Designing a minibinder against a Branchiostoma glutathione transferase

The target, a glutathione transferase from Branchiostoma: MPSIKYTYFDGRGLGEVNRVMLAAGGMKYEDVRLHESKWAGMKSATPMGELPLLEVDGTTICQSNSIARYIAREAGLAGKTSIDQAKVDMIMEGARSLFDKAAQIFILPEAEKAVRKKKLEEKEAPELLEYLNKLASGKGYFVGDQLTAADVALYVNYESVGSLTIALPSLDKYPNLKKVAENVKANPGIAKWLKERPVTTY

The starting binder, 85 residues with three helices: GLSPAEKRQAARDFKRYQRAFNRRLDELEREFERAKGKKAKERVYKKLERLFDAFERRAREFADEQGGNIKLLPAIILGFFLRRR

Predicted complex (target, then binder):
């Protein structure tokens, strides 16, 4: 069994997708949660000046989606064929774009926040969720007939945006995505993690 | 609770606090880079720890001033970290 250490801040944010993915794969790891005050001293020692980090037997990988793809391959969640893997990647990027759009609002000038928030809530998110719903099957999988990182990414990014005071449409409006979320939460490793994970402000 | 005008004033006050916090954080990060040796860097870490503890207390206060809306706290904290990436 490889030695695995995962480092992020003490929050969900961009880091939680990887913790949920590790849980889905039943992968043991050290969950290192860095206090914000320690970041200044750590930043220059990281490969690209950012968190999260994954360390596997002494090798450090950064970039949250690159980490997610590594975990997905190790956990059997990446897709079976090259084209299935491309489909998993496509959904991971689409789901991440929802979080990125939501997060951008918080760094905008105050005068722009309300307009951009309304556009995301009323146009961009409904449109993206409609497209993603068409890409998911009625059995609640984006790729094939079993759980993949595509499904996990949809669920975690949707939940993360909801926690940012962004009023996303309910998944009740998107039957296939609702089923995706149900399948993700029903995974035994994920279910255990969601019950046992630390309660954090973000 | 607070009137709409009082909530707007509290929001302006919190924004001023955030700017001061960001300036102080920038100062301490530069101080950390200039500090030589473990003891000097550890003194800056303690200053940073106090700064972040104060920020979290003030952010909780602000959320309470806005009607006890706990949802504002995650957005405030996450918005800060996105600026520091």

All structures and binding effects here are predicted by computer, and none has been measured.

The binder's first two helices lie against target residues E36 to G41. Its third meets a largely hydrophobic target surface that includes F99, F106, L164 and Y202. Each step changes the parent, meaning the best binder so far.

What happens with F32D+E49M+F52R, in the first two helices? The variant is predicted to bind more weakly and is dropped. In the parent, F32 rests on target A40 and G41, and F52 on target E36 and S37. Trading these rings for charges may cost that packing, though the variant cannot be placed reliably.

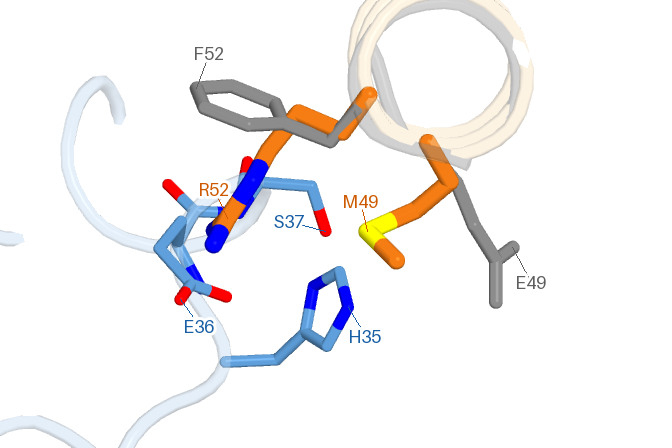
F52R and E49M on the parent's pose, with old side chains gray, new ones orange, and target H35, E36 and S37 blue. Throughout, dashed lines are the polar contacts of just the one model drawn; some don't hold up in repeat predictions, and the text doesn't count them.

How does F32V+Y45N+R85K fare? The predicted effect is negative, so the parent stays. Smaller side chains replace binder F32 and Y45, which leans on target K38, while lysine replaces the terminal arginine that pairs with target E50. With the new pose uncertain, lost packing is only a possible cause.

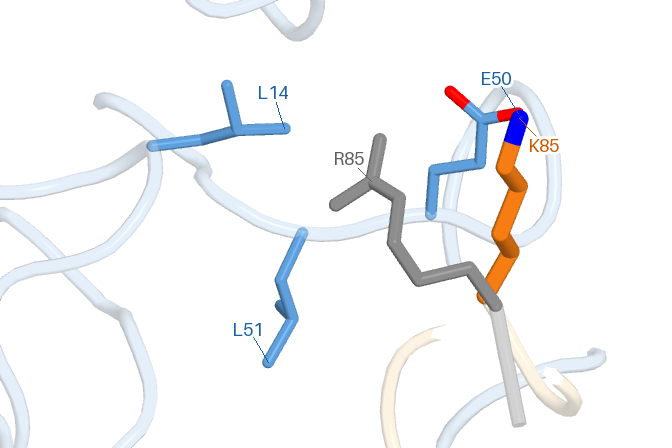
R85K near target L14, E50 and L51.

What about E49Q+F52L, both in the second helix? This too is predicted to bind more weakly and is set aside. No dependable pose emerges, but since binder E49 only grazes target S37, losing the ring at 52 seems the likelier cause.

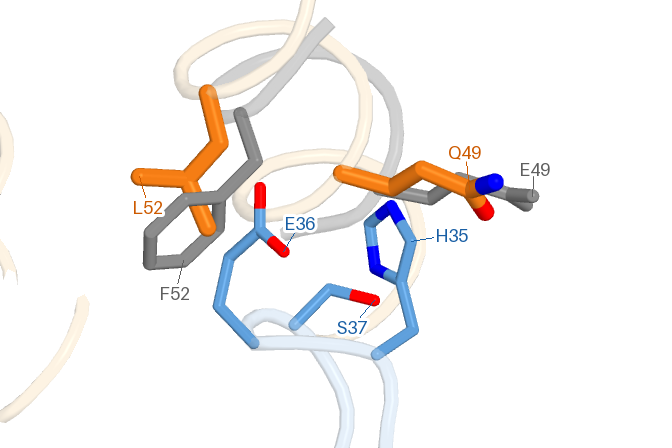
F52L and E49Q beside target H35, E36 and S37.

And E33D+F52Y? Predicted binding is about the same, and the parent remains. Tyrosine covers target E36 and S37 as phenylalanine does, suggesting either ring serves. Binder position 33 gives up only a glancing contact with target A40.

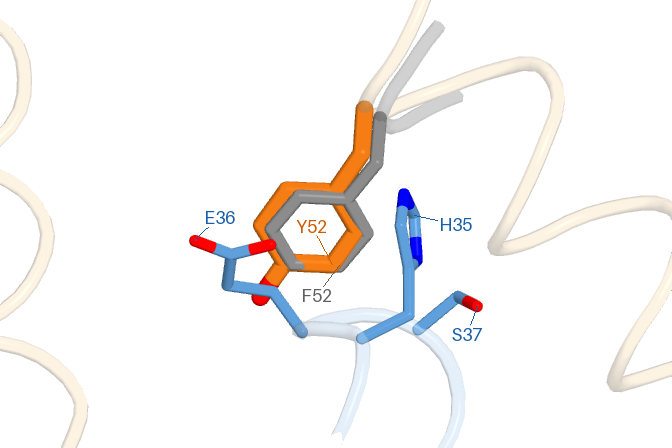
F52Y beside target H35, E36 and S37.

What does E42A+Y45E+L78K do? It leaves predicted binding essentially unchanged and is not kept. Binder E45 forms a salt bridge with target K38, which binder E42 had only brushed. Meanwhile binder position 78 loses target F99 and L164, and binder R83 leaves target I107. A gain and a loss may be cancelling.

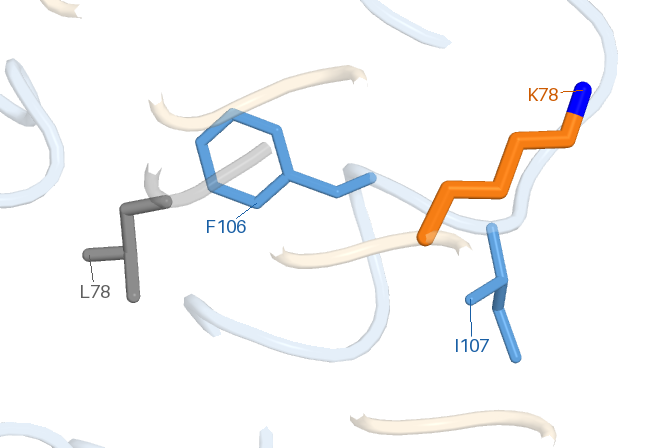
L78K near target F106 and I107, with the parent laid onto the new pose.

What follows from P74N+F81H, in the third helix? The variant is predicted to bind far more tightly and becomes the parent. Where proline simply sits against target T201 and Y202, asparagine hydrogen-bonds to the backbone of target S163. Histidine keeps a ring at 81, now against target F9, and gives target E36 a hydrogen bond that phenylalanine cannot. Binder D53 also bonds to target H35. Satisfying these polar groups plausibly helps, though neither change can take sole credit.

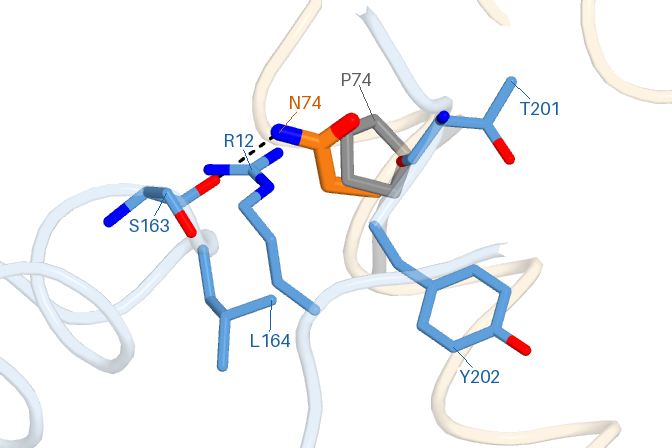
P74N among target R12, S163, L164, T201 and Y202.

Where does I77V+L78F lead? The predicted effect is neutral, so the parent stands. Phenylalanine keeps leucine's target partners and adds A103 and F106, while valine touches target T201 as well as Y202. The extra contacts do not explain the unchanged result.

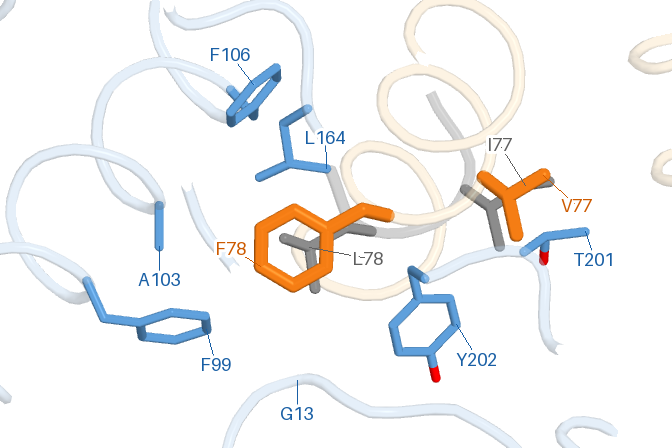
L78F and I77V with target F99, A103, F106, L164, T201 and Y202.

How about A75L+L78E+R85Q? It is predicted to bind far more weakly and is discarded. In the parent, A75 sits against target F106, and L78 among target F99, L164 and Y202, while R85 makes only faint contact. Crowding at 75 or a buried charge at 78 could be costly, but there is no trustworthy pose to check.

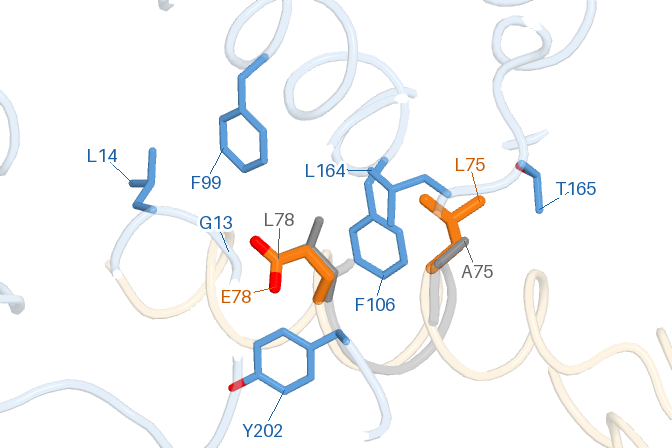
L78E and A75L with target F99, F106, L164, T165 and Y202.

What comes of Y45E+E56K, in the second helix? The predicted effect is positive, and both changes are carried forward. Glutamate replaces tyrosine's packing against target K38 and G41 with a salt bridge to K38. Position 56, previously just skimming target T201, now pairs with target E36. The binder appears to benefit from offering each target charge its opposite.

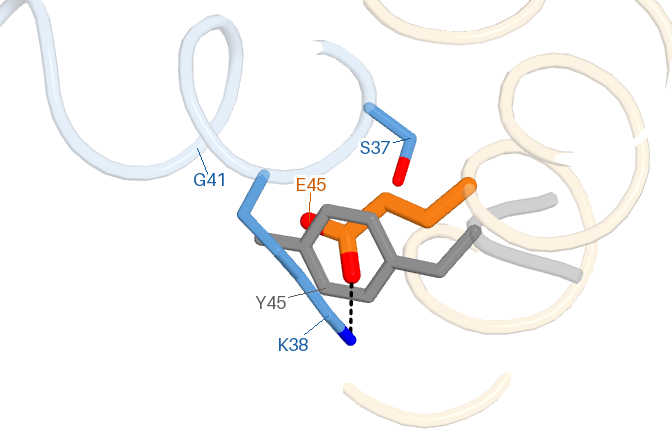
Y45E beside target S37, K38 and G41.

What if those positions change again, to give E45Q+K56N? The predicted effect is strongly negative, and the charged pair stays. The neutral amides lose the salt bridges to target K38 and E36 and hardly reach the surface. This suggests that charge matters here beyond mere polarity, without telling us which bridge matters more.

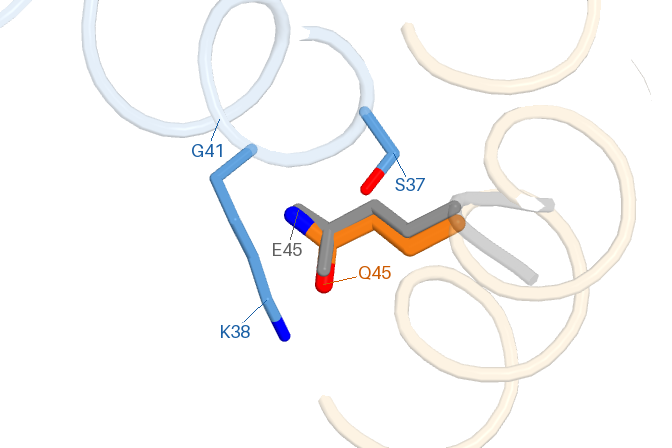
E45Q beside target S37, K38 and G41.

How does K15T+K71L compare? It is predicted to bind more weakly and is not adopted. Leucine at 71 still lies along target S163 to T165, but lacks lysine's hydrogen bond to the backbone of target G162. In the first helix, position 15 loses a light touch on target E110. Either lost polar contact could contribute.

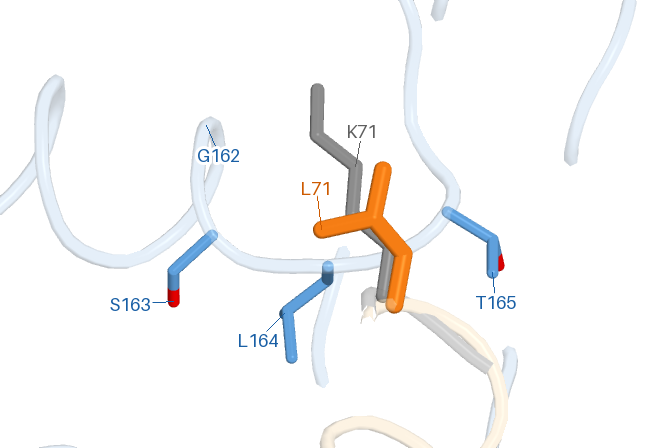
K71L with target G162, S163, L164 and T165.

What would you expect from N74L+R83W? Binding is predicted to be much weaker, so the parent holds. Binder N74 had hydrogen-bonded to the target backbone at S163 and T201, and binder R83 to that of I107. Neither replacement keeps a steady contact, so hydrophobic bulk seems a poor substitute for these bonds.

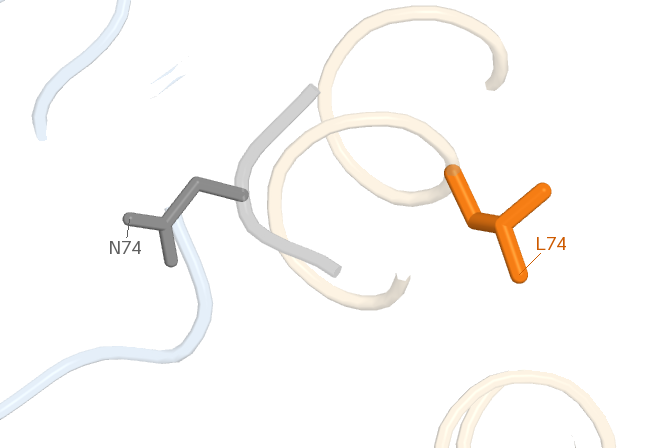
N74L, with the parent laid onto the new pose and no target residue close enough to draw.

And from E45T+F52R? This variant is predicted to bind far more weakly and is dropped. Threonine cannot keep the salt bridge to target K38. Arginine still lies against target E36 and S37 but loses the ring's contact with target H35. Some third-helix contacts also disappear, so the cost may be spread across the interface.

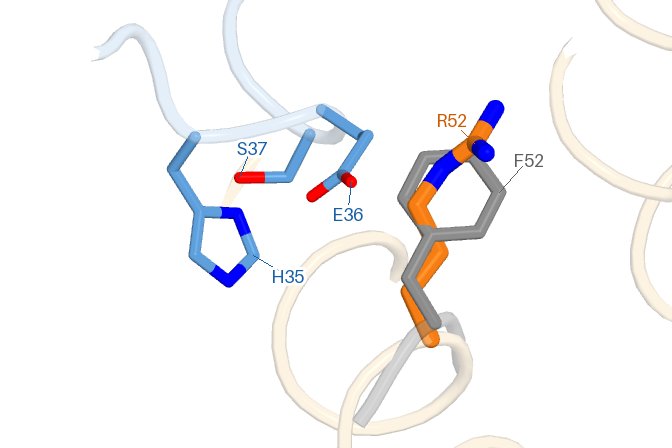
F52R beside target H35, E36 and S37.

What is the effect of L73P+I77V? The prediction is negative, and the parent is retained. These positions leave target T201 and Y202 for target F106, and binder N74 loses its hold on T201. Since I77V was tolerated alongside L78F, proline distorting the third helix is a reasonable but unproven explanation.

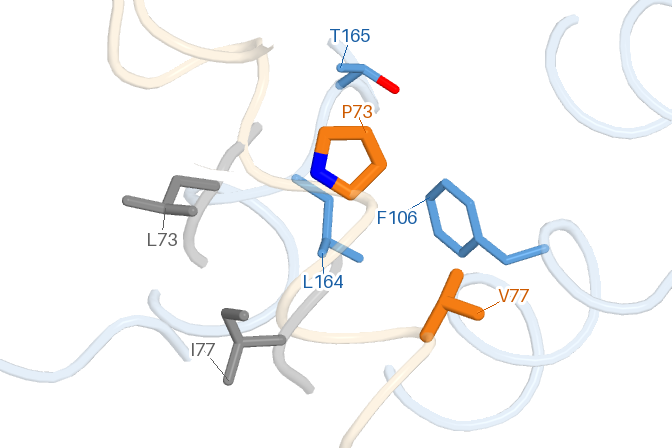
I77V and L73P near target F106, L164 and T165, with the parent laid onto the new pose.

How does N74R+F80M+R84L turn out? It is predicted to bind more tightly and becomes the parent. Arginine keeps the bond to the backbone of target S163, though it loses that to T201 and approaches the like-charged target R12. Methionine takes over phenylalanine's contact with target E36. Leucine retains position 84's contact with target F9 and its backbone bond to target W39, and adds packing against W39 and E36. That closer fit may outweigh the costs at 74, but the changes are not separated.

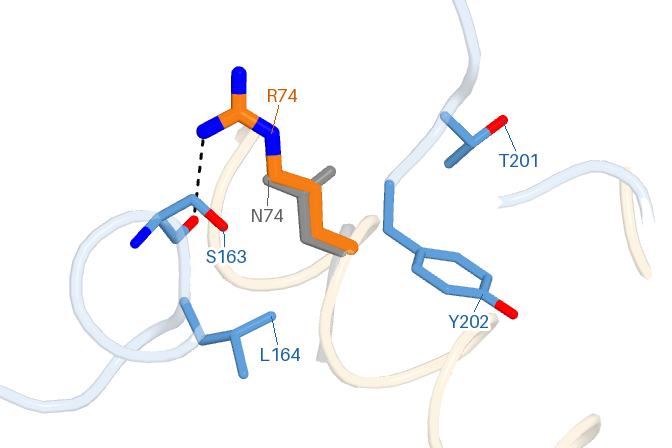
N74R with target S163, L164, T201 and Y202.

What does K71M+H81K bring? The predicted effect is negative, and neither change is kept. Methionine, like leucine earlier, loses the bond to target G162. Lysine at 81 gains a salt bridge to target E36 and a bond to the backbone of target D10, but gives up histidine's packing and hydrogen bond with target Y202. The gains apparently do not cover the losses.

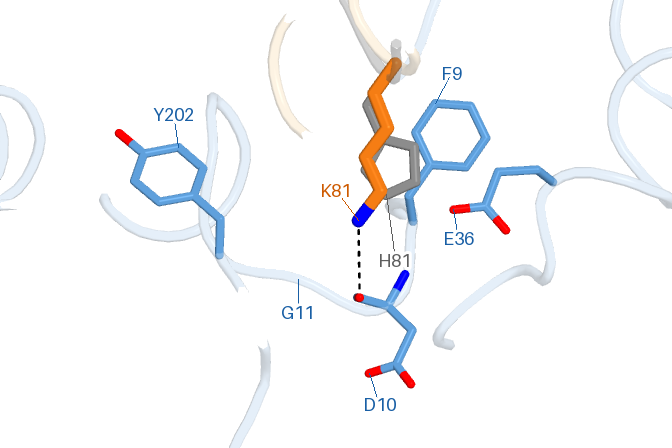
H81K among target F9, D10, E36 and Y202.

What happens with M80R+H81Y? The variant is predicted to bind more weakly, leaving the parent in place. Arginine loses methionine's contact with target E36. Tyrosine still touches target F9 and E36, but bonds to the backbone of target D10 instead of to E36 and Y202. Again, histidine may suit this space better.

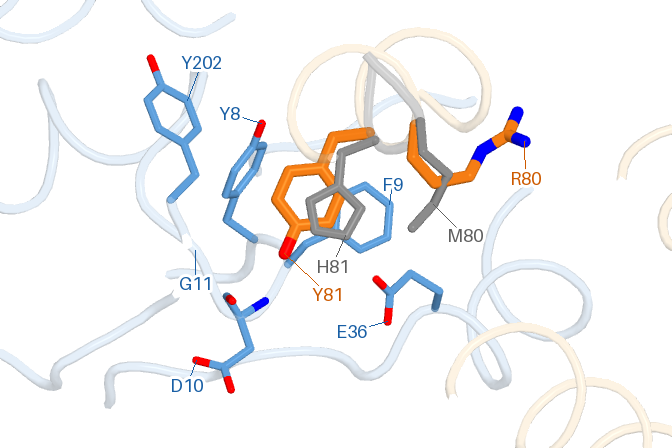
H81Y and M80R among target F9, D10, E36 and Y202.

The best design overall carries Y45E+E56K+P74R+F80M+F81H+R84L and is predicted to bind far more tightly than the start, with a confidently modelled interface.

Its sequence: GLSPAEKRQAARDFKRYQRAFNRRLDELEREFERAKGKKAKERVEKKLERLFDAFKRRAREFADEQGGNIKLLRAIILGMHLRLR

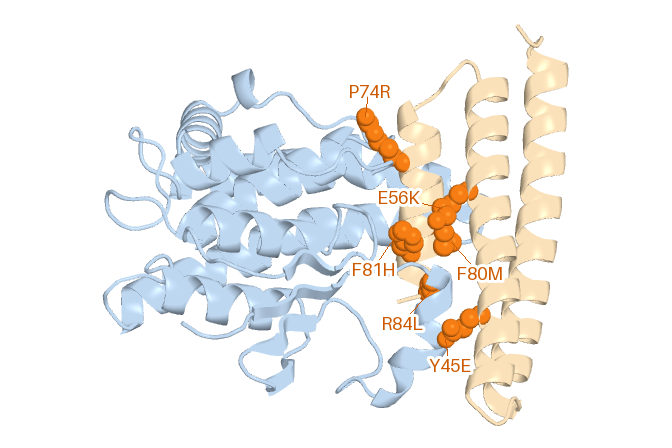
The final complex, with the target pale blue, the binder pale orange, and side chains that differ from the start as orange spheres.

So what does this target want from a binder? Because the changes come in groups, each preference is an inference. On the binder's second helix, the predictions favor glutamate at 45 and lysine at 56, opposite target K38 and E36, with an aromatic ring at 52. They also favor keeping F32 on the first helix.

On the third helix, they favor side chains that donate hydrogen bonds to the target backbone, namely lysine at 71 and asparagine or arginine at 74, together with histidine at 81 to link target E36 and Y202. Around these belong hydrophobic side chains, such as leucine or phenylalanine at 78, methionine or phenylalanine at 80 and leucine at 84, with arginine retained at 83. The predictions argue against neutralizing the charged pair, replacing those donors with hydrophobic residues, putting charge at 78 or 80, or introducing proline at 73.